# Nanobody substitutions against a Vampirovibrio TusA family sulfurtransferase

The surface this nanobody covers on the Vampirovibrio TusA family sulfurtransferase is an exposed helix, hydrophobic at one end and charged at the other, with a strand running nearby.

Target sequence: MSESSLPKPVKSLDLRQTKCPLNFVQTKLALEKLALGQVLEVWILSEAESALNIPKSIAQEGHTVIQTVNELNGSQKLWIERCK

Starting nanobody: QVQLVESGGGSVQAGGSLRLSCAASGQTDDIELYGWFRQAPGKEREGVAALIPRDGGAYYADSVKGRFTVSLDNAKNTVYLQMNSLKPEDTALYYCAAEEDDDDPDVVNSGFDYWGQGTQVTVSA

This is the structural model for those sequences.
């Protein structure tokens, strides 16, 4: 599996029904509850705003998107590592 | 338990302003997020603004950014939504909501724990 060497997510958050700003705010709060180095899985729609805004905003908070998987149905799966 | 009571809705003409209030009572120390939502007839409920009490961080939907401001008065445990430059498309039932800090964050966008009953905002052209 392409993910065998990456840390596995300890939590998953489905934001496909959640629009800005709440999708980012809930991601931020969920990451802050993790220990450093732990990974959050986040499901979003591949719409341009969400697909760009969440990774950009999370990086500005000091975290790292370590994987992105696009699905054919317009969904995206992000793995985000808490770094700070 | 937390109870939320909205007020401040009403009718205004386009370009006008309204300030919504959301009085929170009960165990408000555990609230990690306040949100303002709205629902227009025949549409899905959408998030409008969010505020993190811990640091005062405020976040807005693109459709209201620059026109709406969310704030918290800790002394009154009241969240405000100042709405300026109102447009007919802002017409909706506005809800205040709150989310507690939960040790089990397996929550899958299940929404907020507490909701007010809503206050109507009507903007005439």

Numbering is sequential along each chain and follows no antibody scheme. All structures and outcomes here are computed, and none has been confirmed by experiment.

At the start, binder Leu33, Phe37, Ile52, Tyr59 and Phe112 cover the target's Pro21, Leu22, Phe24, Val25 and Leu29. Binder Glu32 and Asp101 form salt bridges with target Lys33, and binder Arg54 pairs with target Glu32. Each design is made from, and compared with, the best one so far, called the parent.

## CDR1 on the helix and CDR3 by the strand

Together, p.Leu33Phe, p.Ala50Val and p.Pro105Gln give predicted binding equivalent to the parent's. In CDR1, Phe33 keeps target Leu29 but trades Val25 for Leu22. In CDR2, Val50 settles against target Leu22 and Val25, which alanine only grazes, while CDR3's Gln105 loses a faint contact with target Lys11. The hydrophobic patch seems to accept some rearrangement, but the parent stays.

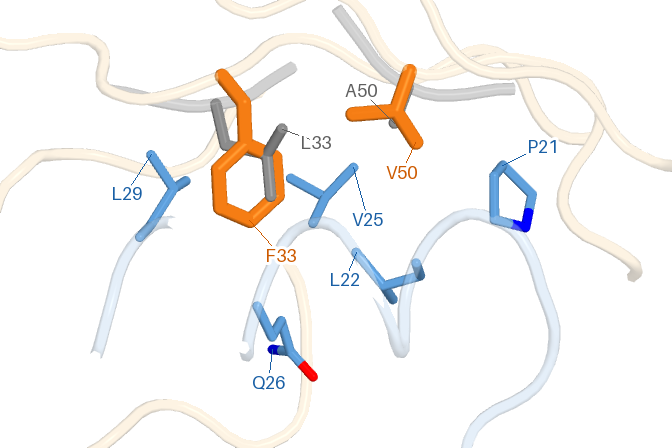
Substitutions p.Leu33Phe and p.Ala50Val near target Leu22, Val25 and Leu29, with old side chains gray, new ones orange and target residues blue. Dashes in these pictures mark polar contacts in a single prediction; the description keeps to bonds found in a majority of the models.

The design bearing p.Ser110Gln in CDR3 is predicted to perform like the parent. Serine has no stable partner, whereas the longer glutamine reaches target Thr18 and hydrogen-bonds to it. An exposed hydrogen bond may do little more than replace one to water, and the substitution is not kept.

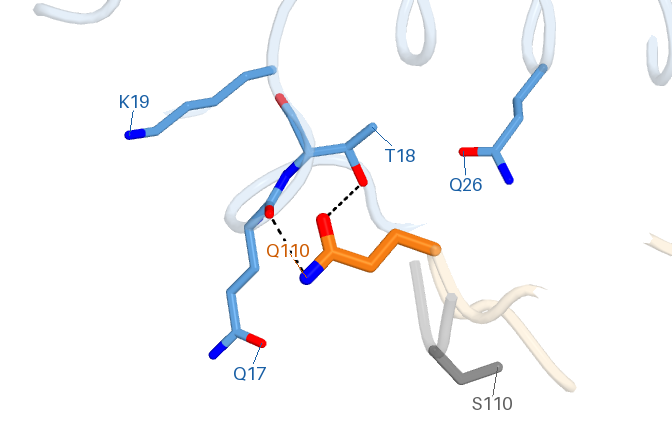
Substitution p.Ser110Gln near target Thr18 and Gln26, with the old binder laid onto the new pose.

With p.Leu33Asn, p.Asp102Glu and p.Pro105Ala, predicted binding gets far worse. No reliable complex emerges, so new contacts cannot be read. The two CDR3 residues only brush target Lys33 and Lys11 in the parent, while Leu33 lies against Val25 and Leu29. A polar amide on that hydrophobic patch is a plausible cause.

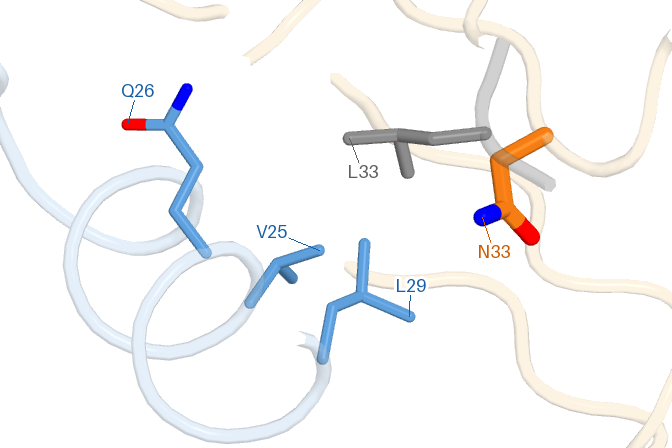
Substitution p.Leu33Asn near target Val25, Gln26 and Leu29.

In silico, p.Val108Phe in CDR3 should leave affinity about unchanged. Valine skims target Ser12 and Asp14, and the ring lies across Ser12, Leu13 and Asp14. This partly polar strand may offer an aromatic group little reward, and the parent is retained.

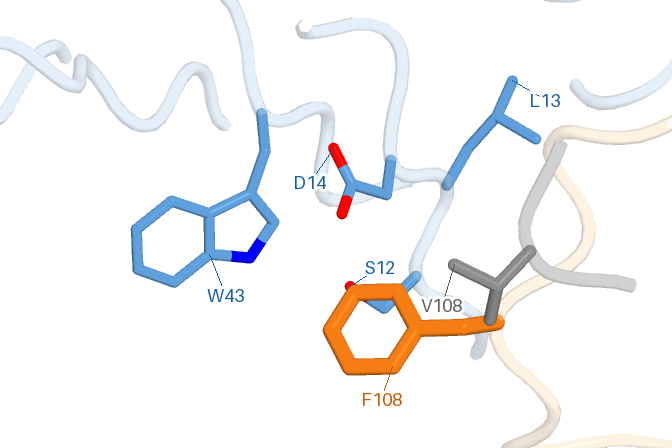
Substitution p.Val108Phe near target Ser12, Leu13 and Asp14.

The design bearing p.Leu33Arg, p.Asp102Arg and p.Pro105Thr is predicted to engage the target far less tightly than the parent. Its placement is uncertain. Arg33 would bring charge onto target Val25 and Leu29, Arg102 could repel target Lys33, and losing proline may loosen CDR3. Their effects cannot be separated.

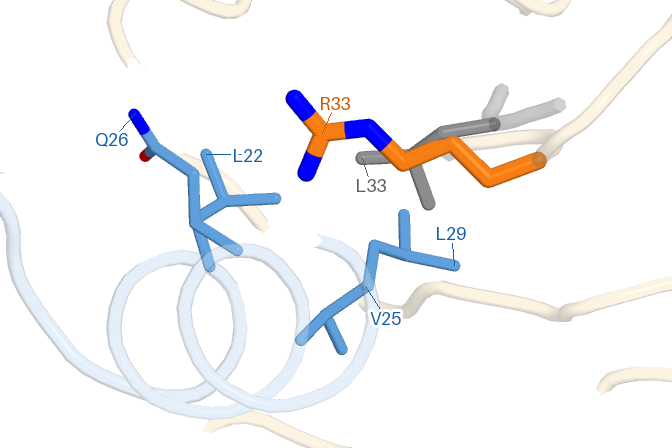
Substitution p.Leu33Arg near target Leu22, Val25 and Leu29.

## The helix's charged end and the CDR2 face

Combining p.Glu32Arg, p.Arg54His and p.Val108Ile produces tighter predicted binding, and this design becomes the parent. In CDR1, Arg32 still rests on target Leu29 and gains a hydrogen bond to Gln26, although a salt bridge with Lys33 gives way to neighboring positive charges. In CDR2, His54 hydrogen-bonds to target Glu32 in place of a salt bridge. Ile108 lightly meets target Leu13.

Unchanged binder Asp55 now pairs with target Lys28, while sitting near the like-charged target Glu32. The reorganized polar network may explain the gain, but no single substitution can claim it.

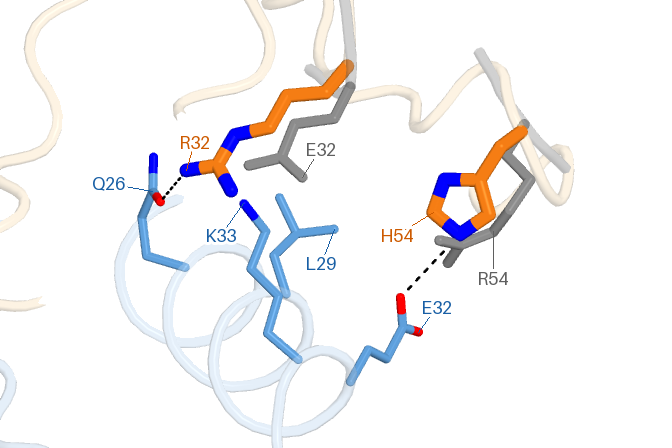
Substitutions p.Glu32Arg and p.Arg54His near target Gln26, Leu29, Glu32 and Lys33.

The design bearing p.Leu33Val, p.Tyr59Asp and p.Pro105Glu is predicted to underperform the parent by a wide margin. It has no dependable pose. In the parent, CDR2's Tyr59 covers target Phe24, Val25 and Lys28, Leu33 meets Val25, and the Pro105 backbone hydrogen-bonds to Lys11. Trading the ring for a small carboxylate probably uncovers hydrophobic surface, and the shorter valine may add to that.

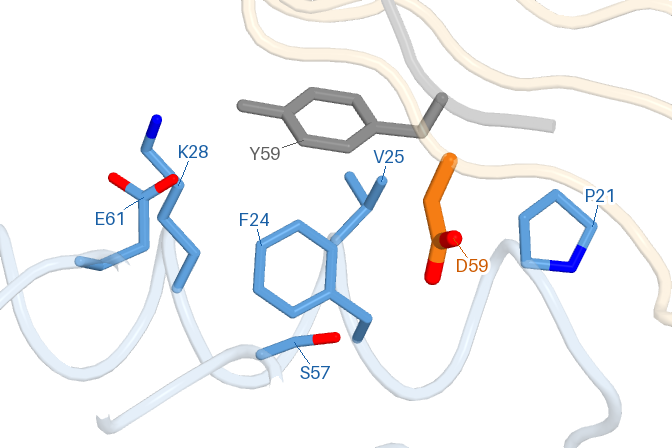
Substitution p.Tyr59Asp near target Phe24, Val25 and Lys28.

With p.Tyr59Ile, p.Asp106Tyr and p.Ser110Ala, modelled binding gets much worse. The binder cannot be placed with confidence. Isoleucine is hydrophobic but lacks tyrosine's broad face, so shape may matter beside target Phe24. The CDR3 substitutions could also contribute, since in this parent Ser110 rests on target Gln26 and Asp106 grazes Lys11.

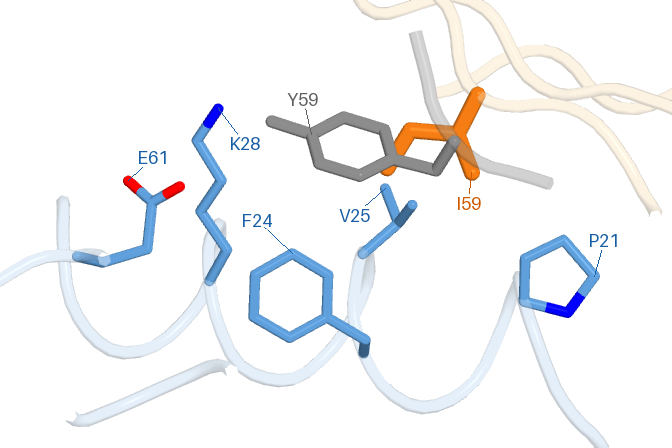
Substitution p.Tyr59Ile near target Pro21, Phe24 and Val25.

In silico, p.Asp106Phe alone should lower affinity. Aspartate's light contact with target Lys11 disappears, the ring finds no lasting partner, and binder Arg32 loses its hydrogen bond to target Gln26. An exposed hydrophobic group may shift CDR3, though the contacts do not show how the effect reaches CDR1.

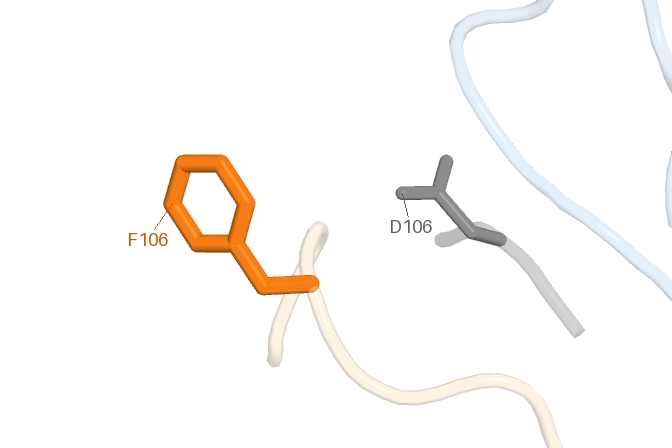
Substitution p.Asp106Phe with the old binder laid onto the new pose and no target residue close enough to draw.

The design bearing p.Asp55Asn, p.Asp102Gly and p.Ile108Phe is expected to engage the target much less tightly than the parent. No trustworthy pose results. Asn55 lacks the charge that pairs with target Lys28, and glycine may loosen the backbone that hydrogen-bonds to target Lys33. Phe108, replacing a light contact with target Leu13, is tolerated in the starting background and so is less suspect.

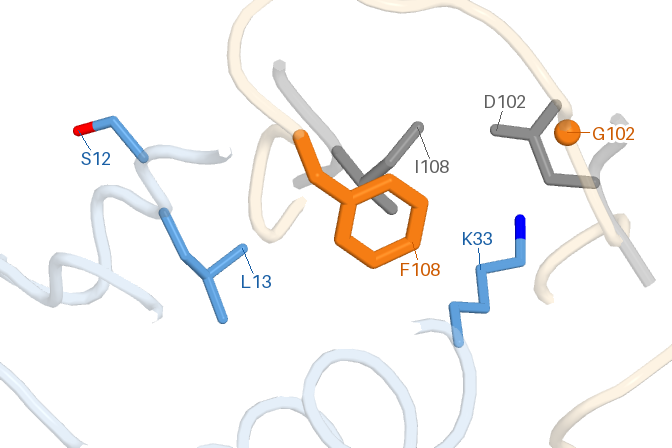
Substitutions p.Ile108Phe and p.Asp102Gly near target Ser12, Leu13 and Lys33.

Together, p.Arg32Ser, p.Leu33Phe and p.Asp55Glu produce far looser predicted binding. The complex is poorly defined. Serine is probably too short for arginine's contacts with target Gln26 and Leu29, and glutamate moves the charge that meets target Lys28. Phe33, over target Val25, appears earlier without a net penalty, but with different neighbors.

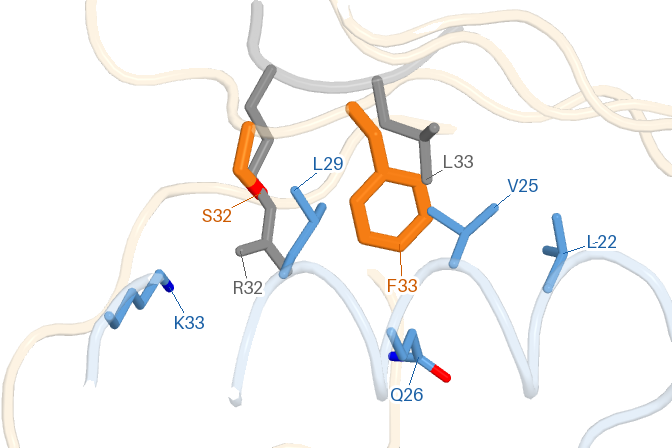
Substitutions p.Leu33Phe and p.Arg32Ser near target Val25, Gln26, Leu29 and Lys33.

The design bearing p.Ala50Thr, p.Asp55Gln and p.Tyr59Gln, all in CDR2, is predicted to fall far below the parent. It too lacks a credible pose. It removes both the charge facing target Lys28 and the ring over Phe24 and Val25, and it adds a hydroxyl near Leu22. Any of these could be costly.

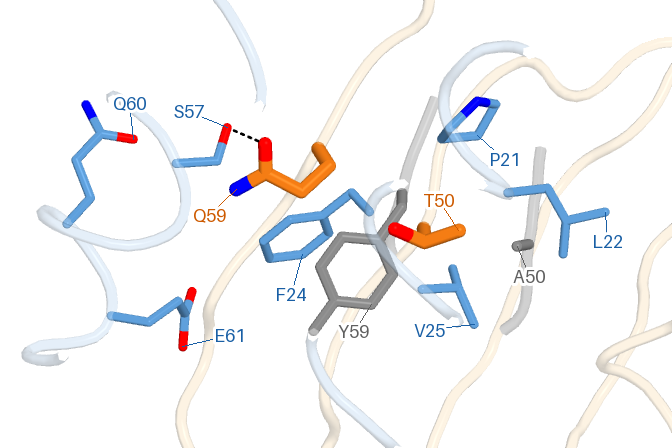
Substitutions p.Tyr59Gln and p.Ala50Thr near target Leu22, Phe24 and Val25.

## CDR3 along the helix and the patch around target Leu22

With p.Asp101Tyr in CDR3, predicted binding gets better, and this design becomes the parent. The salt bridge to target Lys33 is replaced by a ring lying against that lysine. The backbones of binder Asp104 and Val107 gain hydrogen bonds to Lys33, and Ile108 reaches target Ala30. This lone substitution accounts for the gain, perhaps by letting the loop settle closer to the helix.

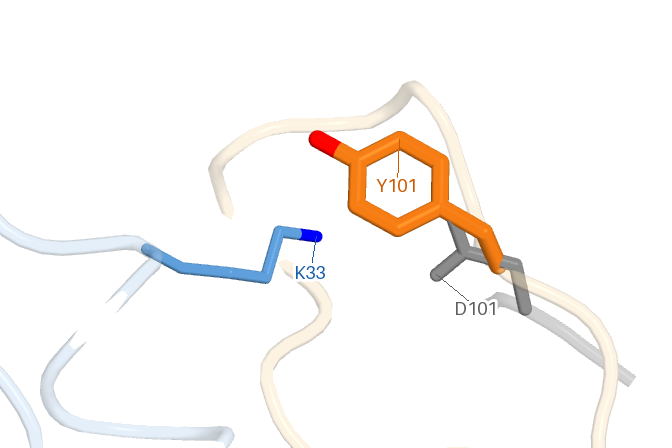
Substitution p.Asp101Tyr near target Lys33.

In silico, p.Ser110Gln on this parent should not appreciably alter affinity. Neither serine nor glutamine holds a target contact here, which fits the outcome. Binder Arg32 loses its hydrogen bond to target Gln26 without an evident cost. The parent stays.

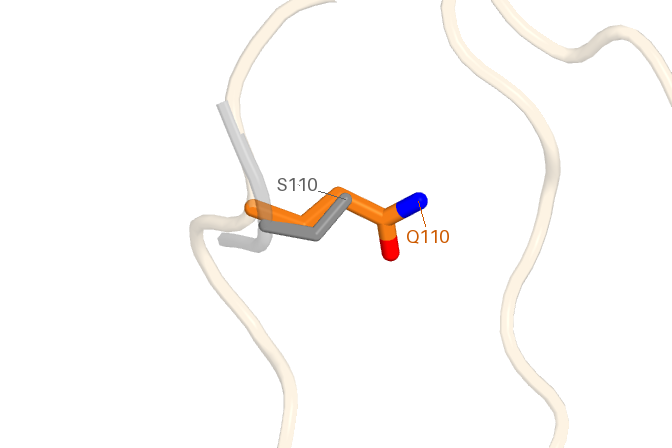
Substitution p.Ser110Gln with no target residue close enough to draw.

The design bearing p.Leu33Tyr, p.Ala50Tyr and p.Ile108Thr is predicted to engage the target far more weakly than the parent. Its binding mode is unresolved. Leu33 and Ala50 both border target Val25, so two tyrosines may crowd each other there. Threonine also offers less hydrophobic surface where Ile108 meets target Lys11, Leu13 and Ala30.

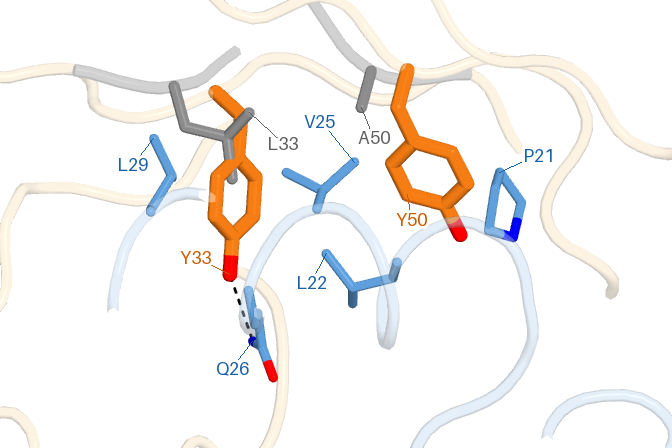
Substitutions p.Leu33Tyr and p.Ala50Tyr near target Leu22, Val25 and Leu29.

Combining p.Asp55Glu, p.Val107Gln and p.Phe112Trp produces much looser modelled binding. No firm pose is found. Tryptophan may be too large where CDR3's Phe112 meets target Leu22. The other substitutions could disturb the Asp55 salt bridge to target Lys28 and the Val107 backbone bond to Lys33.

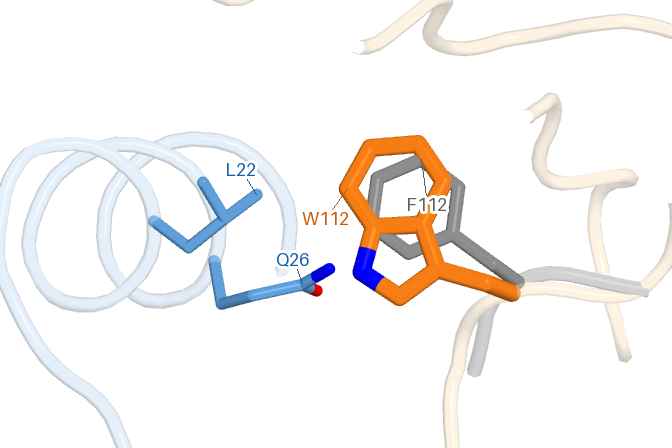
Substitution p.Phe112Trp near target Leu22 and Gln26, with the variant laid onto the earlier design's pose.

The design bearing p.Glu99Leu, p.Val107Asp and p.Ile108Thr, all in CDR3, is predicted to underperform the parent greatly. Its position on the target is unreliable. Leucine's side chain cannot replace the Glu99 hydrogen bond to target Gln26, and the other substitutions make a hydrophobic stretch polar beside target Leu13, Ala30 and Lys33. Either change could unseat the loop.

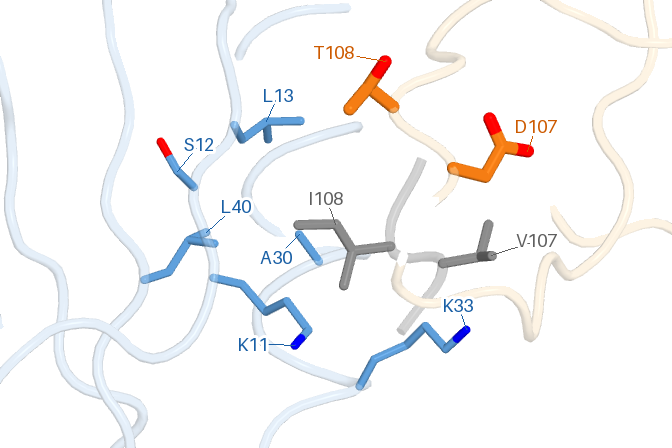
Substitutions p.Ile108Thr and p.Val107Asp near target Leu13, Ala30 and Lys33, with the variant laid onto the earlier design's pose.

With p.Ala50Tyr, p.Tyr101Asp and p.Ser110Gln, predicted binding gets better, and all three are kept. Alanine only skims target Val25, whereas Tyr50 lies against Pro21 and Leu22. Gln110, where serine has no partner, meets target Leu13 and Gln26, and Asp101 trades ring contact for the original salt bridge to Lys33. Binder Phe37 leaves target Leu22, Tyr59 leaves Lys28, and Asp104 loses its backbone bond to Lys33.

Gln110 alone is neutral in earlier parents and the reversion undoes a gain, so Tyr50 is a likely contributor, though it is never tested alone. Unlike the earlier Tyr50 design, this one retains Leu33 and Ile108.

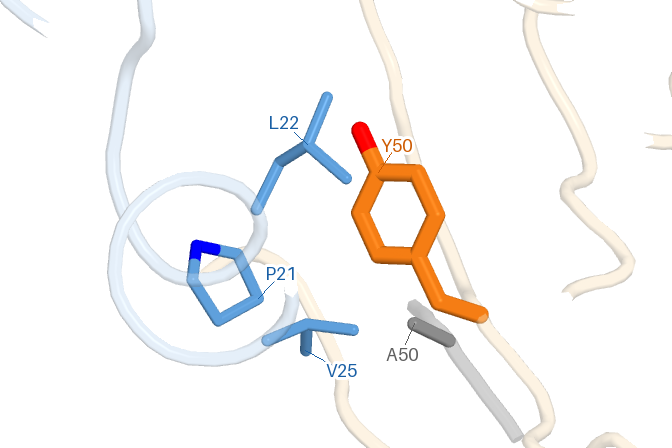
Substitution p.Ala50Tyr near target Pro21, Leu22 and Val25.

## The whole interface

This last design is the best overall, carrying p.Glu32Arg, p.Ala50Tyr, p.Arg54His, p.Val108Ile and p.Ser110Gln. Its predicted binding is far better than the starting nanobody's, with moderate confidence in the modelled interface.

Final nanobody: QVQLVESGGGSVQAGGSLRLSCAASGQTDDIRLYGWFRQAPGKEREGVAYLIPHDGGAYYADSVKGRFTVSLDNAKNTVYLQMNSLKPEDTALYYCAAEEDDDDPDVINQGFDYWGQGTQVTVSA

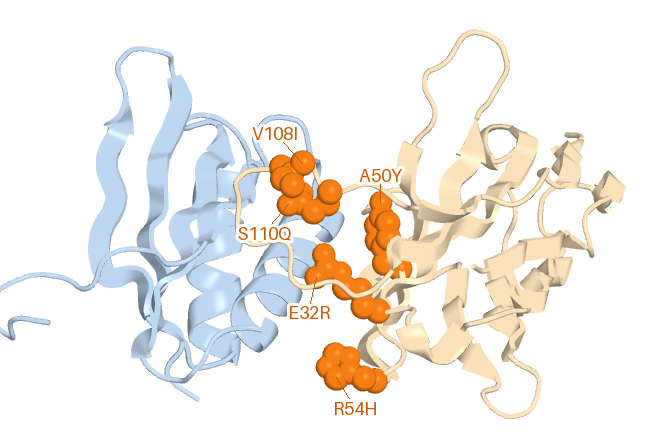
The final complex, with the target pale blue, the binder pale orange and side chains that differ from the start as orange spheres.

The predictions favor hydrophobic cover over target Pro21, Leu22, Phe24, Val25 and Leu29, supplied by binder Leu33, Ile52 and the rings of Tyr50, Tyr59 and Phe112. Around that core they favor polar partners: binder Arg32 and Glu99 for target Gln26, Asp55 for target Lys28, and His54 for target Glu32. Target Lys33 accepts either aspartate or tyrosine at binder position 101, apparently depending on context, and in the final model it also engages the Asp102 backbone and the Asp103 carboxylate.

The predictions disfavor phenylalanine at binder position 106 and give no reward for it at 108. They also argue against polar or charged residues at 33, replacing Asp55 or Tyr59, and threonine at 108, although those warnings all come from combined substitutions.